A tryptophan on a strand of the target, molybdenum cofactor biosynthesis protein E from bacteria, offers a binder a broad, flat ring to lean on. Around it lie a proline, a tyrosine, a methionine and a good many charged side chains. We approach this site with a minibinder of 82 residues.

Here is the target: MYIEITGRPISLEDVLEKLDMRGLGGLVTFAGVARPTDAQGRPLSHLEYEAYTEMAYAEIEKLCREIEHRWGVTQIAVLHRVGRVEIGQPSVIIAVASTHRAEAFAACRYAIDTLKERVPIWKKEVPLLSKAPTLGV

And here is the starting binder: SPELNKNGKYDVRIFVYPKIGDTYEPMTYNEEVAVDQLEVTLPNGLIVPVDIKEMLEKEAPQILELKDGTKVAIAFIEDDDN

The predicted pose of the binder on its target:
């Protein structure tokens, strides 16, 4: 397993370099990409990610061991960005390699869903400032 | 941006980490908290201070340490489809 929480940009190439594909036939990846609007359709400047870093690492390690126990998958990489993330850039990339495709899909889906549920990493949506302040009454 | 749920409360996730040196697994609780509520009693009986107004004003999680050295983080539950 490979786990990284970093302030630097992350890429699929960086993630895939952490895996050993020898004897494996399935590879599944997920990238969480910063979207340009909030839930109300308002434009965003960027995302800010914060982590309780030591505990986030511990929770991701636990998650990877659960995956190993359930599906026999040991080739997993989880990279999460913290700090400023530009629109269109990945904030999280997960890659899973397994003997056959079924385990890779199941493990990758479980990894991202559980990460968002249990891992202490938080997103702040920073609004795009599009108008001058209204002069007050 | 956090929103009030159907009960007029905020949905929060409470992360509980036992003191370093113990082999306890981290614990996570989903709770609902009123805006003026000052504490939450977790299902395990642990009492955790909370300040929803401060979390809203700072747009940040609340991070604290209990008297026994247990570390706690409190954050709003928000939808995230990506």
């Amino acid at each position: 397993m490979y786990i990284e929480i970093t302030g630097r940009p992350i890429s699929l190439e960086d993630v895939l370099e952490k895996l050993d594909m020898r004897g494996l036939g399935g590879l599944v990846t997920f990238a969480g990409v910063a979207r340009p609007t909030d839930a109300q359709g308002r434009p965003l400047s960027h995302l800010e990610y914060e982590a309780y870093t030591e505990m986030a690492y511990a929770e991701i390690e636990k998650l990877c061991r659960e995956i190993e126990h359930r599906w026999g998958v040991t080739q997993i990489a989880v990279l999460h960005r913290v700090g400023r993330v530009e629109i269109g850039q990945p904030s999280v990339i997960i890659a899973v390699a397994s003997t056959h495709r079924a385990e890779a899909f199941a493990a990758c889906r479980y990894a991202i869903d559980t990460l968002k549920e249990r891992v202490p990493i938080w997103k702040k949506e920073v609004p795009l400032l599009s108008k001058a302040p209204t002069l007050g009454v | 941006s956090p929103e009030l749920n159907k009960n007029g409360k905020y949905d929060v996730r409470i992360f509980v980490y036992p003191k370093i040196g113990d082999t306890y697994e981290p614990m996570t609780y989903n709770e609902e908290v009123a805006v003026d509520q000052l504490e939450v009693t977790l299902p395990n009986g642990l009492i955790v201070p909370v300040d929803i107004k401060e979390m809203l004003e700072k747009e940040a999680p609340q991070i604290l340490e209990l008297k026994d050295g247990t570390k706690v983080a409190i954050a709003f539950i928000e939808d995230d489809d990506n």

Every structure is a prediction, and every verdict on binding is drawn from those predictions, with nothing measured.

That tryptophan is W122. At the start, the binder's F15, P61, A73 and A75 gather against it, with F15 also reaching target R118 and P120. Binder Y17 rests on target M55, binder I63 and K71 lie against target Y52, and binder R13 hydrogen-bonds to the backbone of target K116. Each variant makes its replacements in the best binder so far, the incumbent, and is ranked against it on predicted binding.

We begin with E3I, F15A and D80P, and the variant ranks lower. It has no reliable placement on the target. Alanine removes the ring that lay on target R118, P120 and W122, while proline removes the charge that paired with target K116 and K123. Either loss could matter more than the change at binder position 3, which only grazed the target.

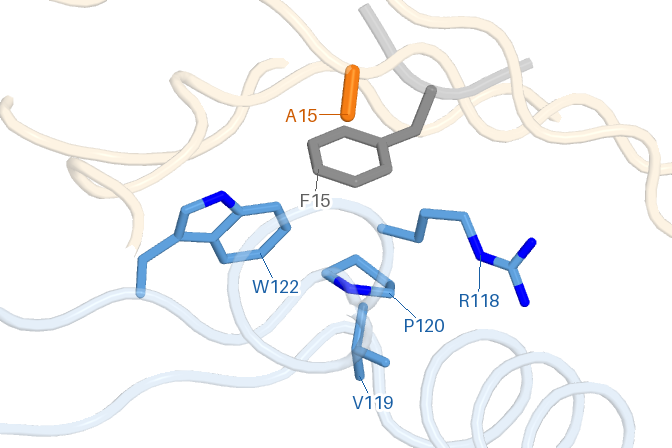
F15A laid onto the earlier design's pose near target R118, P120 and W122, with the old side chain gray, the new one orange and target residues blue. These views use one predicted model apiece and draw its polar contacts as dashes; only those that persist from model to model count as bonds in the text.

I63Y with A75K ranks lower, again without a trustworthy bound structure. Binder I63 lay against target Y52, and A75 against target W122. Both new side chains are bigger, and a long, charged lysine seems a poor fit where a methyl group met the tryptophan.

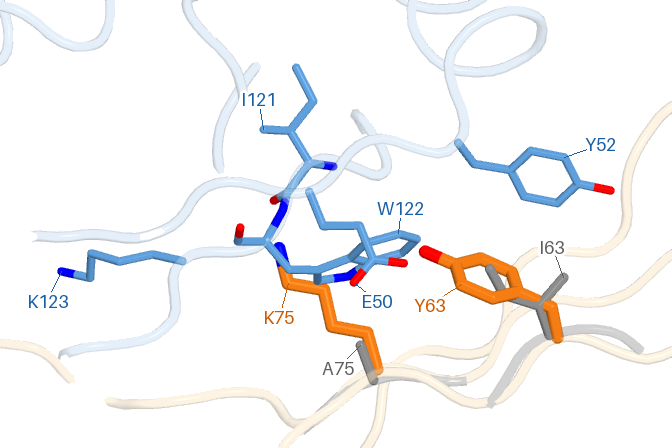
I63Y and A75K laid onto the earlier design's pose, beside target E50, Y52 and W122.

With E25H and E59Q, the ranking is about level, and the incumbent stays. Binder position 25 makes no lasting contact in either form. Glutamine at binder position 59 still leans on target K124 but cannot form the salt bridge, which suggests that this charge pair adds little.

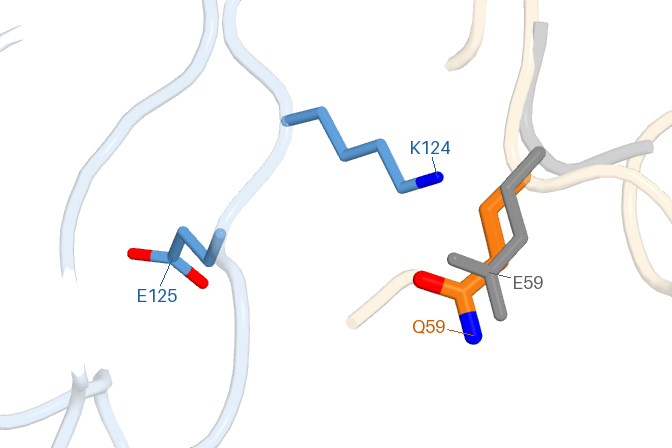
E59Q with target K124 and E125.

Y17L, Q37E and N82D together rank far higher, and all three pass into the new incumbent. The binder shifts on the target. Where the tyrosine met target M55, the smaller leucine meets both E54 and M55. Binder F15 now reaches M55 too, and binder P26 gains target A58 and a backbone hydrogen bond to target K62.

In exchange, binder E59 largely leaves target K124, and binder position 82 gives up its contacts with target V33, R35 and K116. Binder position 37 stays clear of the interface. Perhaps leucine lets the binder settle closer to the helix carrying M55, but the replacements arrive together and none can claim the gain alone.

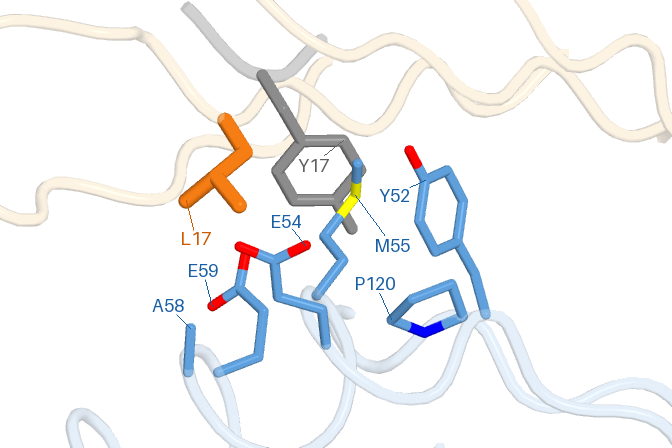
Y17L among target Y52, E54, M55 and A58.

Next come F15M, V16G and L17E, which rank far lower. The prediction no longer settles on a binding position. Binder position 15 loses the ring spanning target M55, R118, V119, P120 and W122, and position 17 brings a negative charge to where leucine touched target E54. Glycine between them may also loosen the binder's strand.

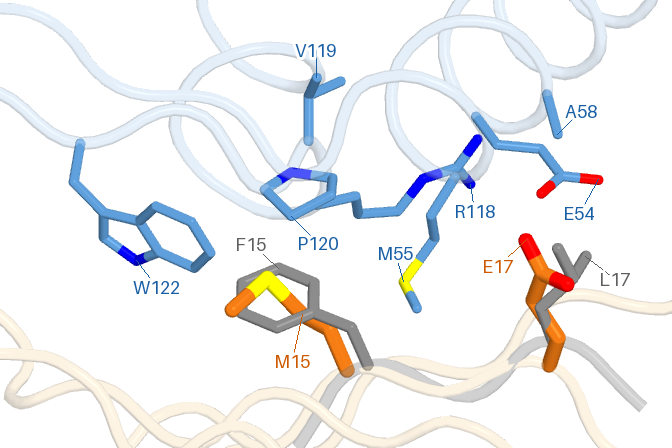
F15M and L17E with target E54, M55, P120 and W122.

The pair R13D and L17F ranks far lower, with no dependable complex. The binder's arginine hydrogen-bonded to the backbone of target K116 and E117, whereas aspartate is short, cannot donate those bonds and shares the charge of E117. Phenylalanine, meanwhile, puts a bulky ring back beside target M55.

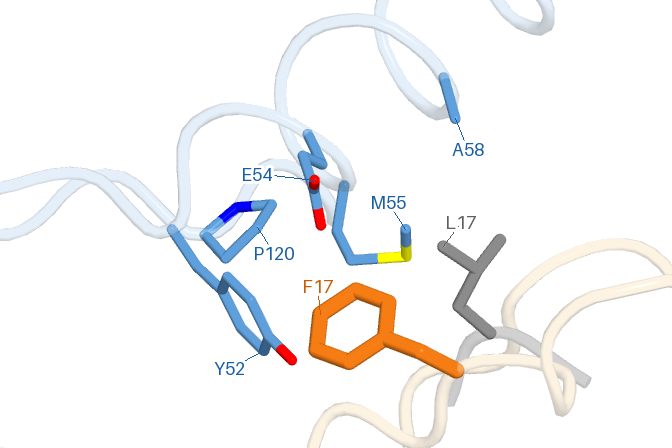
L17F near target Y52, E54 and M55.

When we make Y24K and E59W, the variant ranks far lower and its placement becomes uncertain. Binder Y24 only brushed target E54, and binder E59 only brushed target K124, so the old contacts do not explain a drop this large.

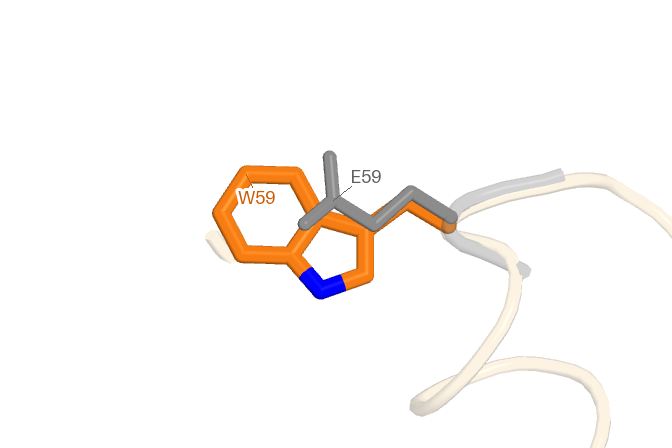
E59W laid onto the earlier design's pose, with no target residue close enough to draw.

R13M, F15H and V16R rank far lower, leaving no convincing bound arrangement. Methionine has length but none of arginine's hydrogen bonding to the target backbone. Histidine offers a smaller, more polar ring to target P120 and W122, and a charged residue takes over from binder V16, which just skimmed target M55. Any of these could contribute.

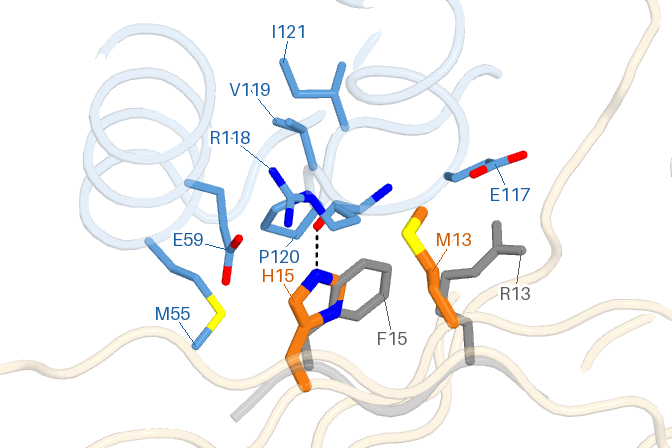
F15H and R13M beside target E117, R118 and P120.

The combination F15L, M27K and D81E ranks far lower. Here too the binder cannot be placed with confidence. Binder M27 and D81 had little or no contact, so suspicion falls on leucine, which is hydrophobic but lacks the flat face that phenylalanine presented to target P120 and W122.

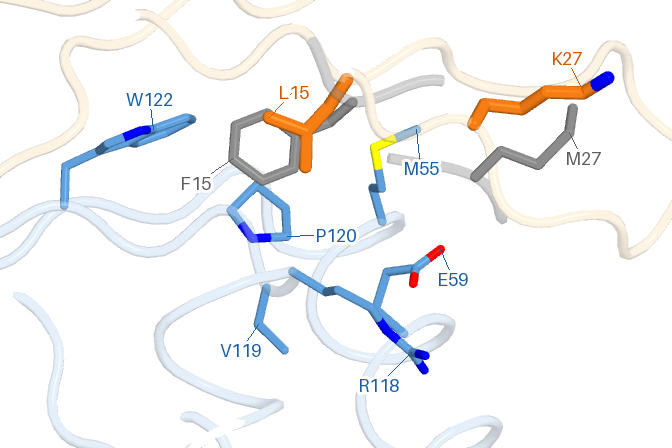
F15L and M27K with target E59, R118, P120 and W122.

For L17K, T28H and K71Y, the ranking is far lower, and no clear complex emerges. Each replacement disturbs a working contact. Binder L17 lay on target E54 and M55, binder T28 hydrogen-bonded to target E59 and the backbone of target R118, and binder K71 formed a salt bridge with target E54. The new lysine might in principle pair with E54, but nothing here shows such a rescue.

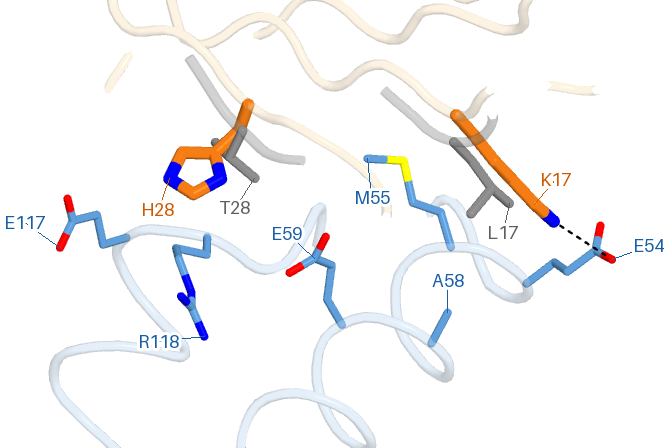
L17K and T28H near target E54, M55, E59 and R118.

P26V with D80E ranks far lower, and the docking is again unresolved. The binder's proline sat against target A58, E59 and K62, and its ring may hold the loop in shape for the backbone bond to K62. Valine lacks that restraint. Glutamate keeps the charge with which binder D80 met target K123, though its extra length could also matter.

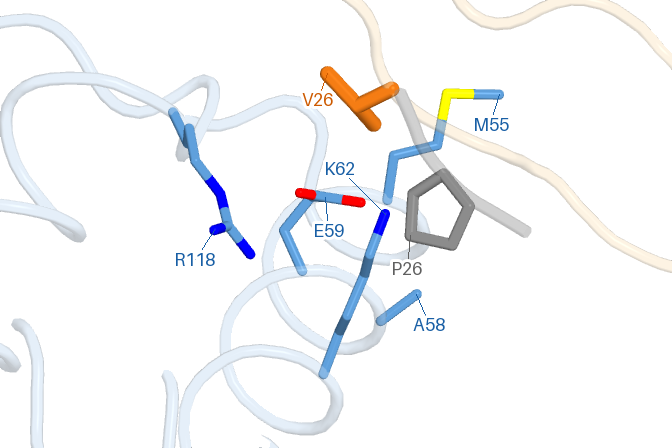
P26V beside target A58, E59 and K62.

Now take Y24R, E59D and V72L, a variant that ranks lower. Binder R24 gains a salt bridge to target E54, and binder D59 a backbone hydrogen bond to target K124. Binder D82 picks up target R35 and K116, while L72 skims target Y52 and M55 as valine did. These contacts do not account for the decline, and they remind us that added polar bonds need not improve a design.

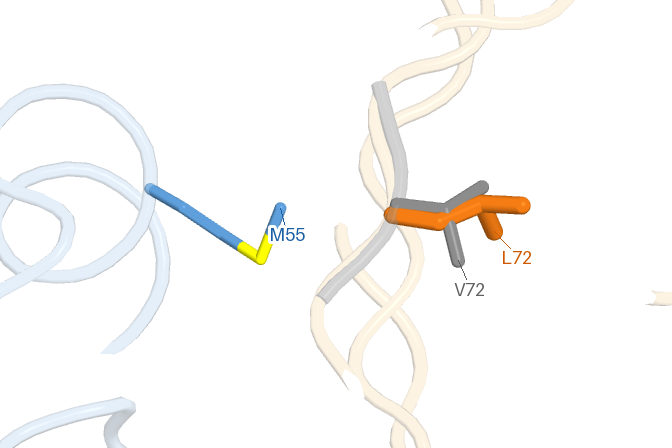
V72L next to target M55.

V16I and I63R rank higher, so both are carried forward. Arginine keeps the contact that isoleucine had with target Y52, and adds a salt bridge to target E50 and a hydrogen bond to the backbone of target A51. Its long stem and charged tip suit an aromatic ring with an acid next door. Binder position 16 still only grazes target M55, and binder F15 slips off that methionine, so the arginine is the likelier source of the gain.

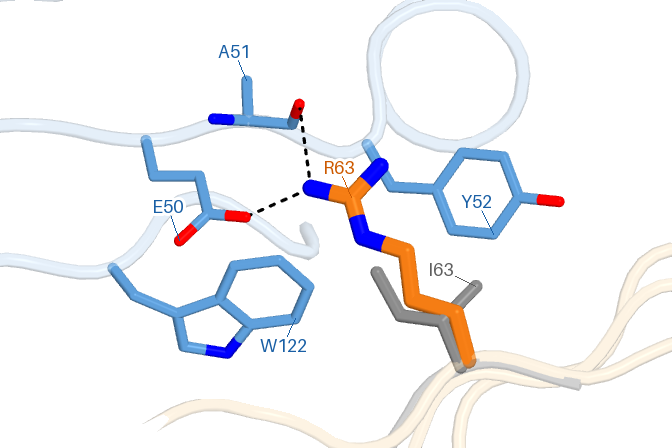
I63R with target E50, A51, Y52 and W122.

With F15Y, P61K and D81Y, the variant ranks higher and becomes the incumbent. Tyrosine at binder position 15 preserves the packing on target R118, V119, P120 and W122, and adds a hydrogen bond to W122. Lysine at 61 stays against that tryptophan while forming a salt bridge to target E50. Binder position 81 trades a salt bridge with target R35 for a faint touch. The first two replacements each add a polar bond while keeping their packing, a plausible reason for the improvement.

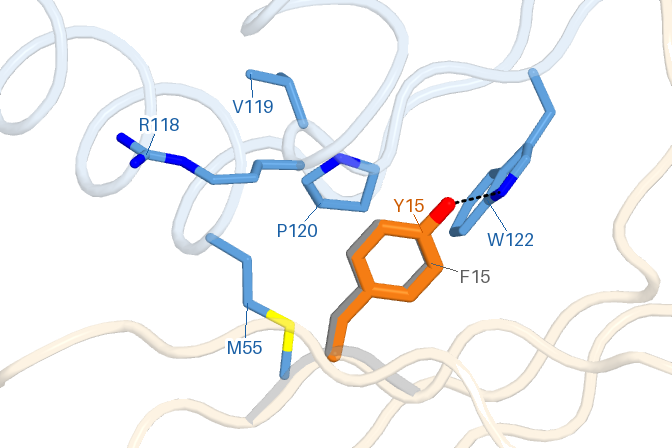
F15Y against target R118, V119, P120 and W122.

P26T, A75V and Y81T rank far lower, with no secure placement. The binder loses its proline against target A58, E59 and K62, and a branched valine may crowd target W122 where alanine fitted. Binder Y81 hardly met target R35, making it the weaker suspect.

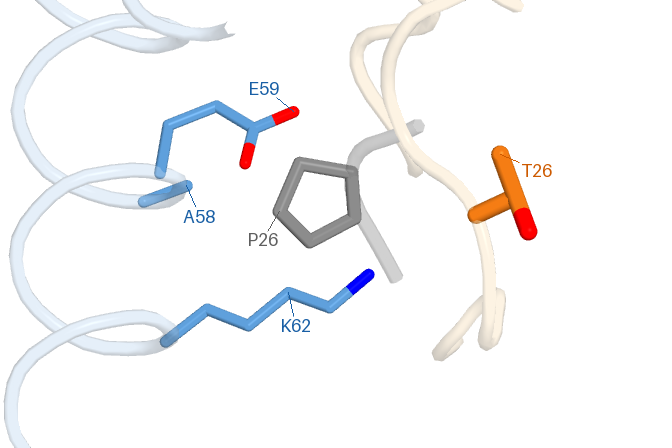
P26T laid onto the earlier design's pose, near target A58, E59 and K62.

L17M together with P26Y ranks far lower. Methionine keeps leucine's contacts with target E54 and M55. Tyrosine keeps the backbone bond to target K62 but no longer packs against that residue or target A58, and binder M27 and T28 lose their hydrogen bonds to target E59. The damage clusters around binder position 26, suggesting that proline helps position its neighbors.

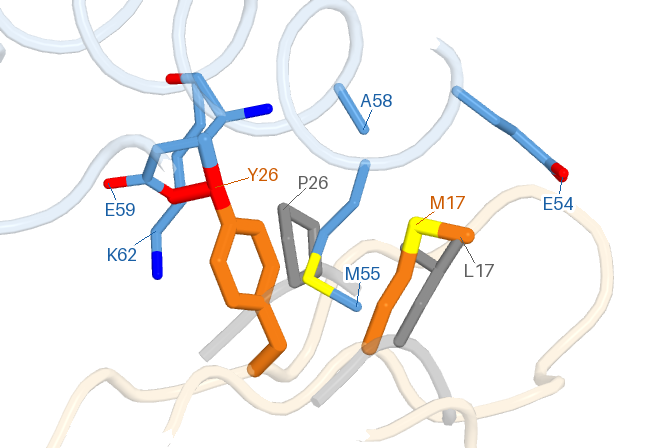
P26Y and L17M along target E54, M55, A58, E59 and K62.

After Y15S, K61R and R63M, the design ranks lower. Serine only brushes the target and loses contact with W122. Arginine at binder position 61 does what lysine did, while methionine at 63 lies on target Y52 and W122 but gives up the salt bridge to target E50. Binder A73 gains target M55, and binder M27 loses its bond to target E59. The lost ring and salt bridge probably cost something, yet a complex is still predicted, so the ring is not indispensable.

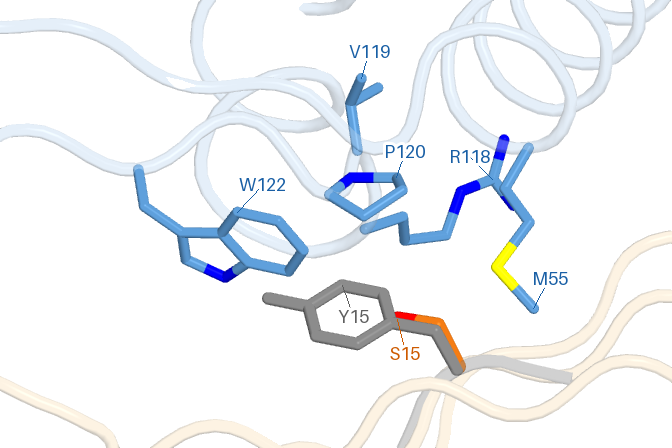
Y15S near target M55, R118, P120 and W122.

The variant carrying V35I, K61P and A73V ranks far lower and finds no reliable fit. Proline removes the salt bridge from binder position 61 to target E50, but earlier incumbents docked with proline there, and binder V35 made no steady contact. That points tentatively to valine being too large for the place alanine held against target Y52 and W122.

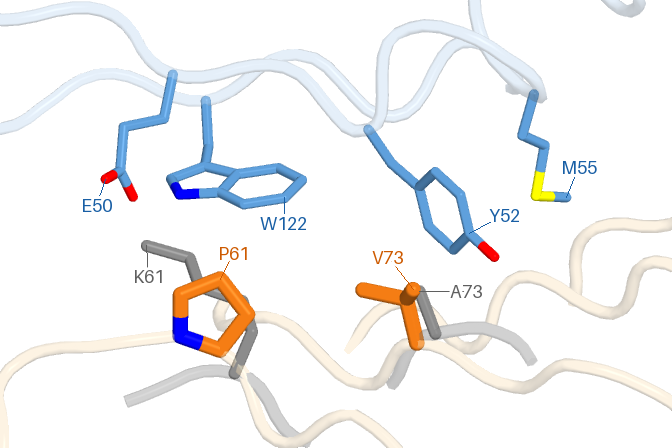
A73V and K61P with target E50, Y52 and W122.

R13Y, K71I and D82T rank far lower, and the bound structure is left in doubt. The binder gives up the arginine that bonded to the backbone of target K116 and E117, the lysine that paired with target E54, and the aspartate that paired with target K123. We cannot separate their effects.

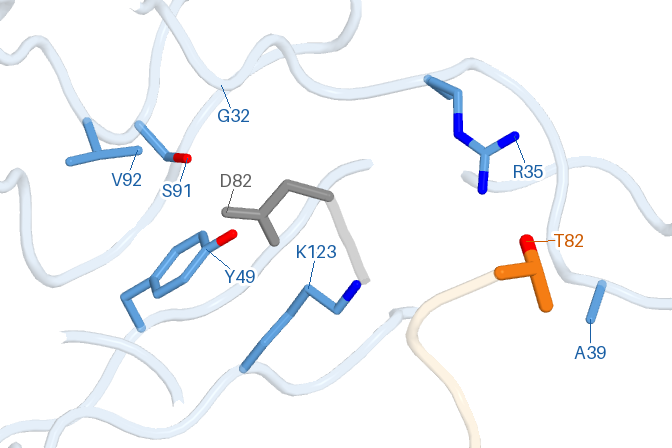
D82T laid onto the earlier design's pose, near target R35, Y49 and K123.

The best design overall is therefore the incumbent that brought in F15Y, P61K and D81Y, on top of Y17L, Q37E, N82D, V16I and I63R. It ranks far higher than the start, and its interface is predicted with confidence.

Here is its sequence: SPELNKNGKYDVRIYILPKIGDTYEPMTYNEEVAVDELEVTLPNGLIVPVDIKEMLEKEAKQRLELKDGTKVAIAFIEDDYD

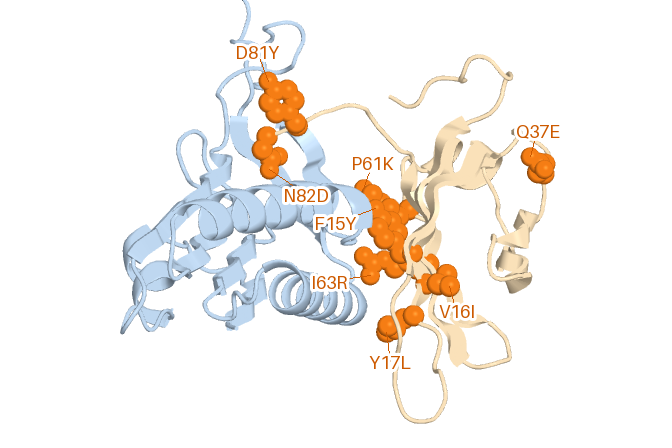
The whole final complex, with the target pale blue, the binder pale orange and side chains that differ from the start as orange spheres.

So what does this target want? Replacements always come in groups here, so each preference is an inference. The predictions favor a broad aromatic ring at binder position 15, with tyrosine both covering target R118 through P120 and hydrogen-bonding to W122. They favor small alanines at binder positions 73 and 75 against that tryptophan, and leucine at 17 against target E54 and M55. On the same target helix, they favor the binder's proline at 26 and threonine at 28, in a stretch that hydrogen-bonds to target E59 and K62.

Around this core, the predictions favor long, positive side chains that pack as well as bond. These are the binder's arginine at 13 for the backbone of target K116 and E117, lysine at 61 and arginine at 63 for target E50, and lysine at 71 for target E54. Aspartates at binder positions 80 and 82 meet target K123, though D80 also sits near the like charge of target E125.

The predictions argue against bulk at binder positions 73 and 75, charge or a large ring at 17, a smaller or nonaromatic side chain at 15, and giving up R13 or P26. They also give little reason to chase salt bridges at the fringe, and favor polar bonds added where the side chain keeps its packing against target W122 or Y52.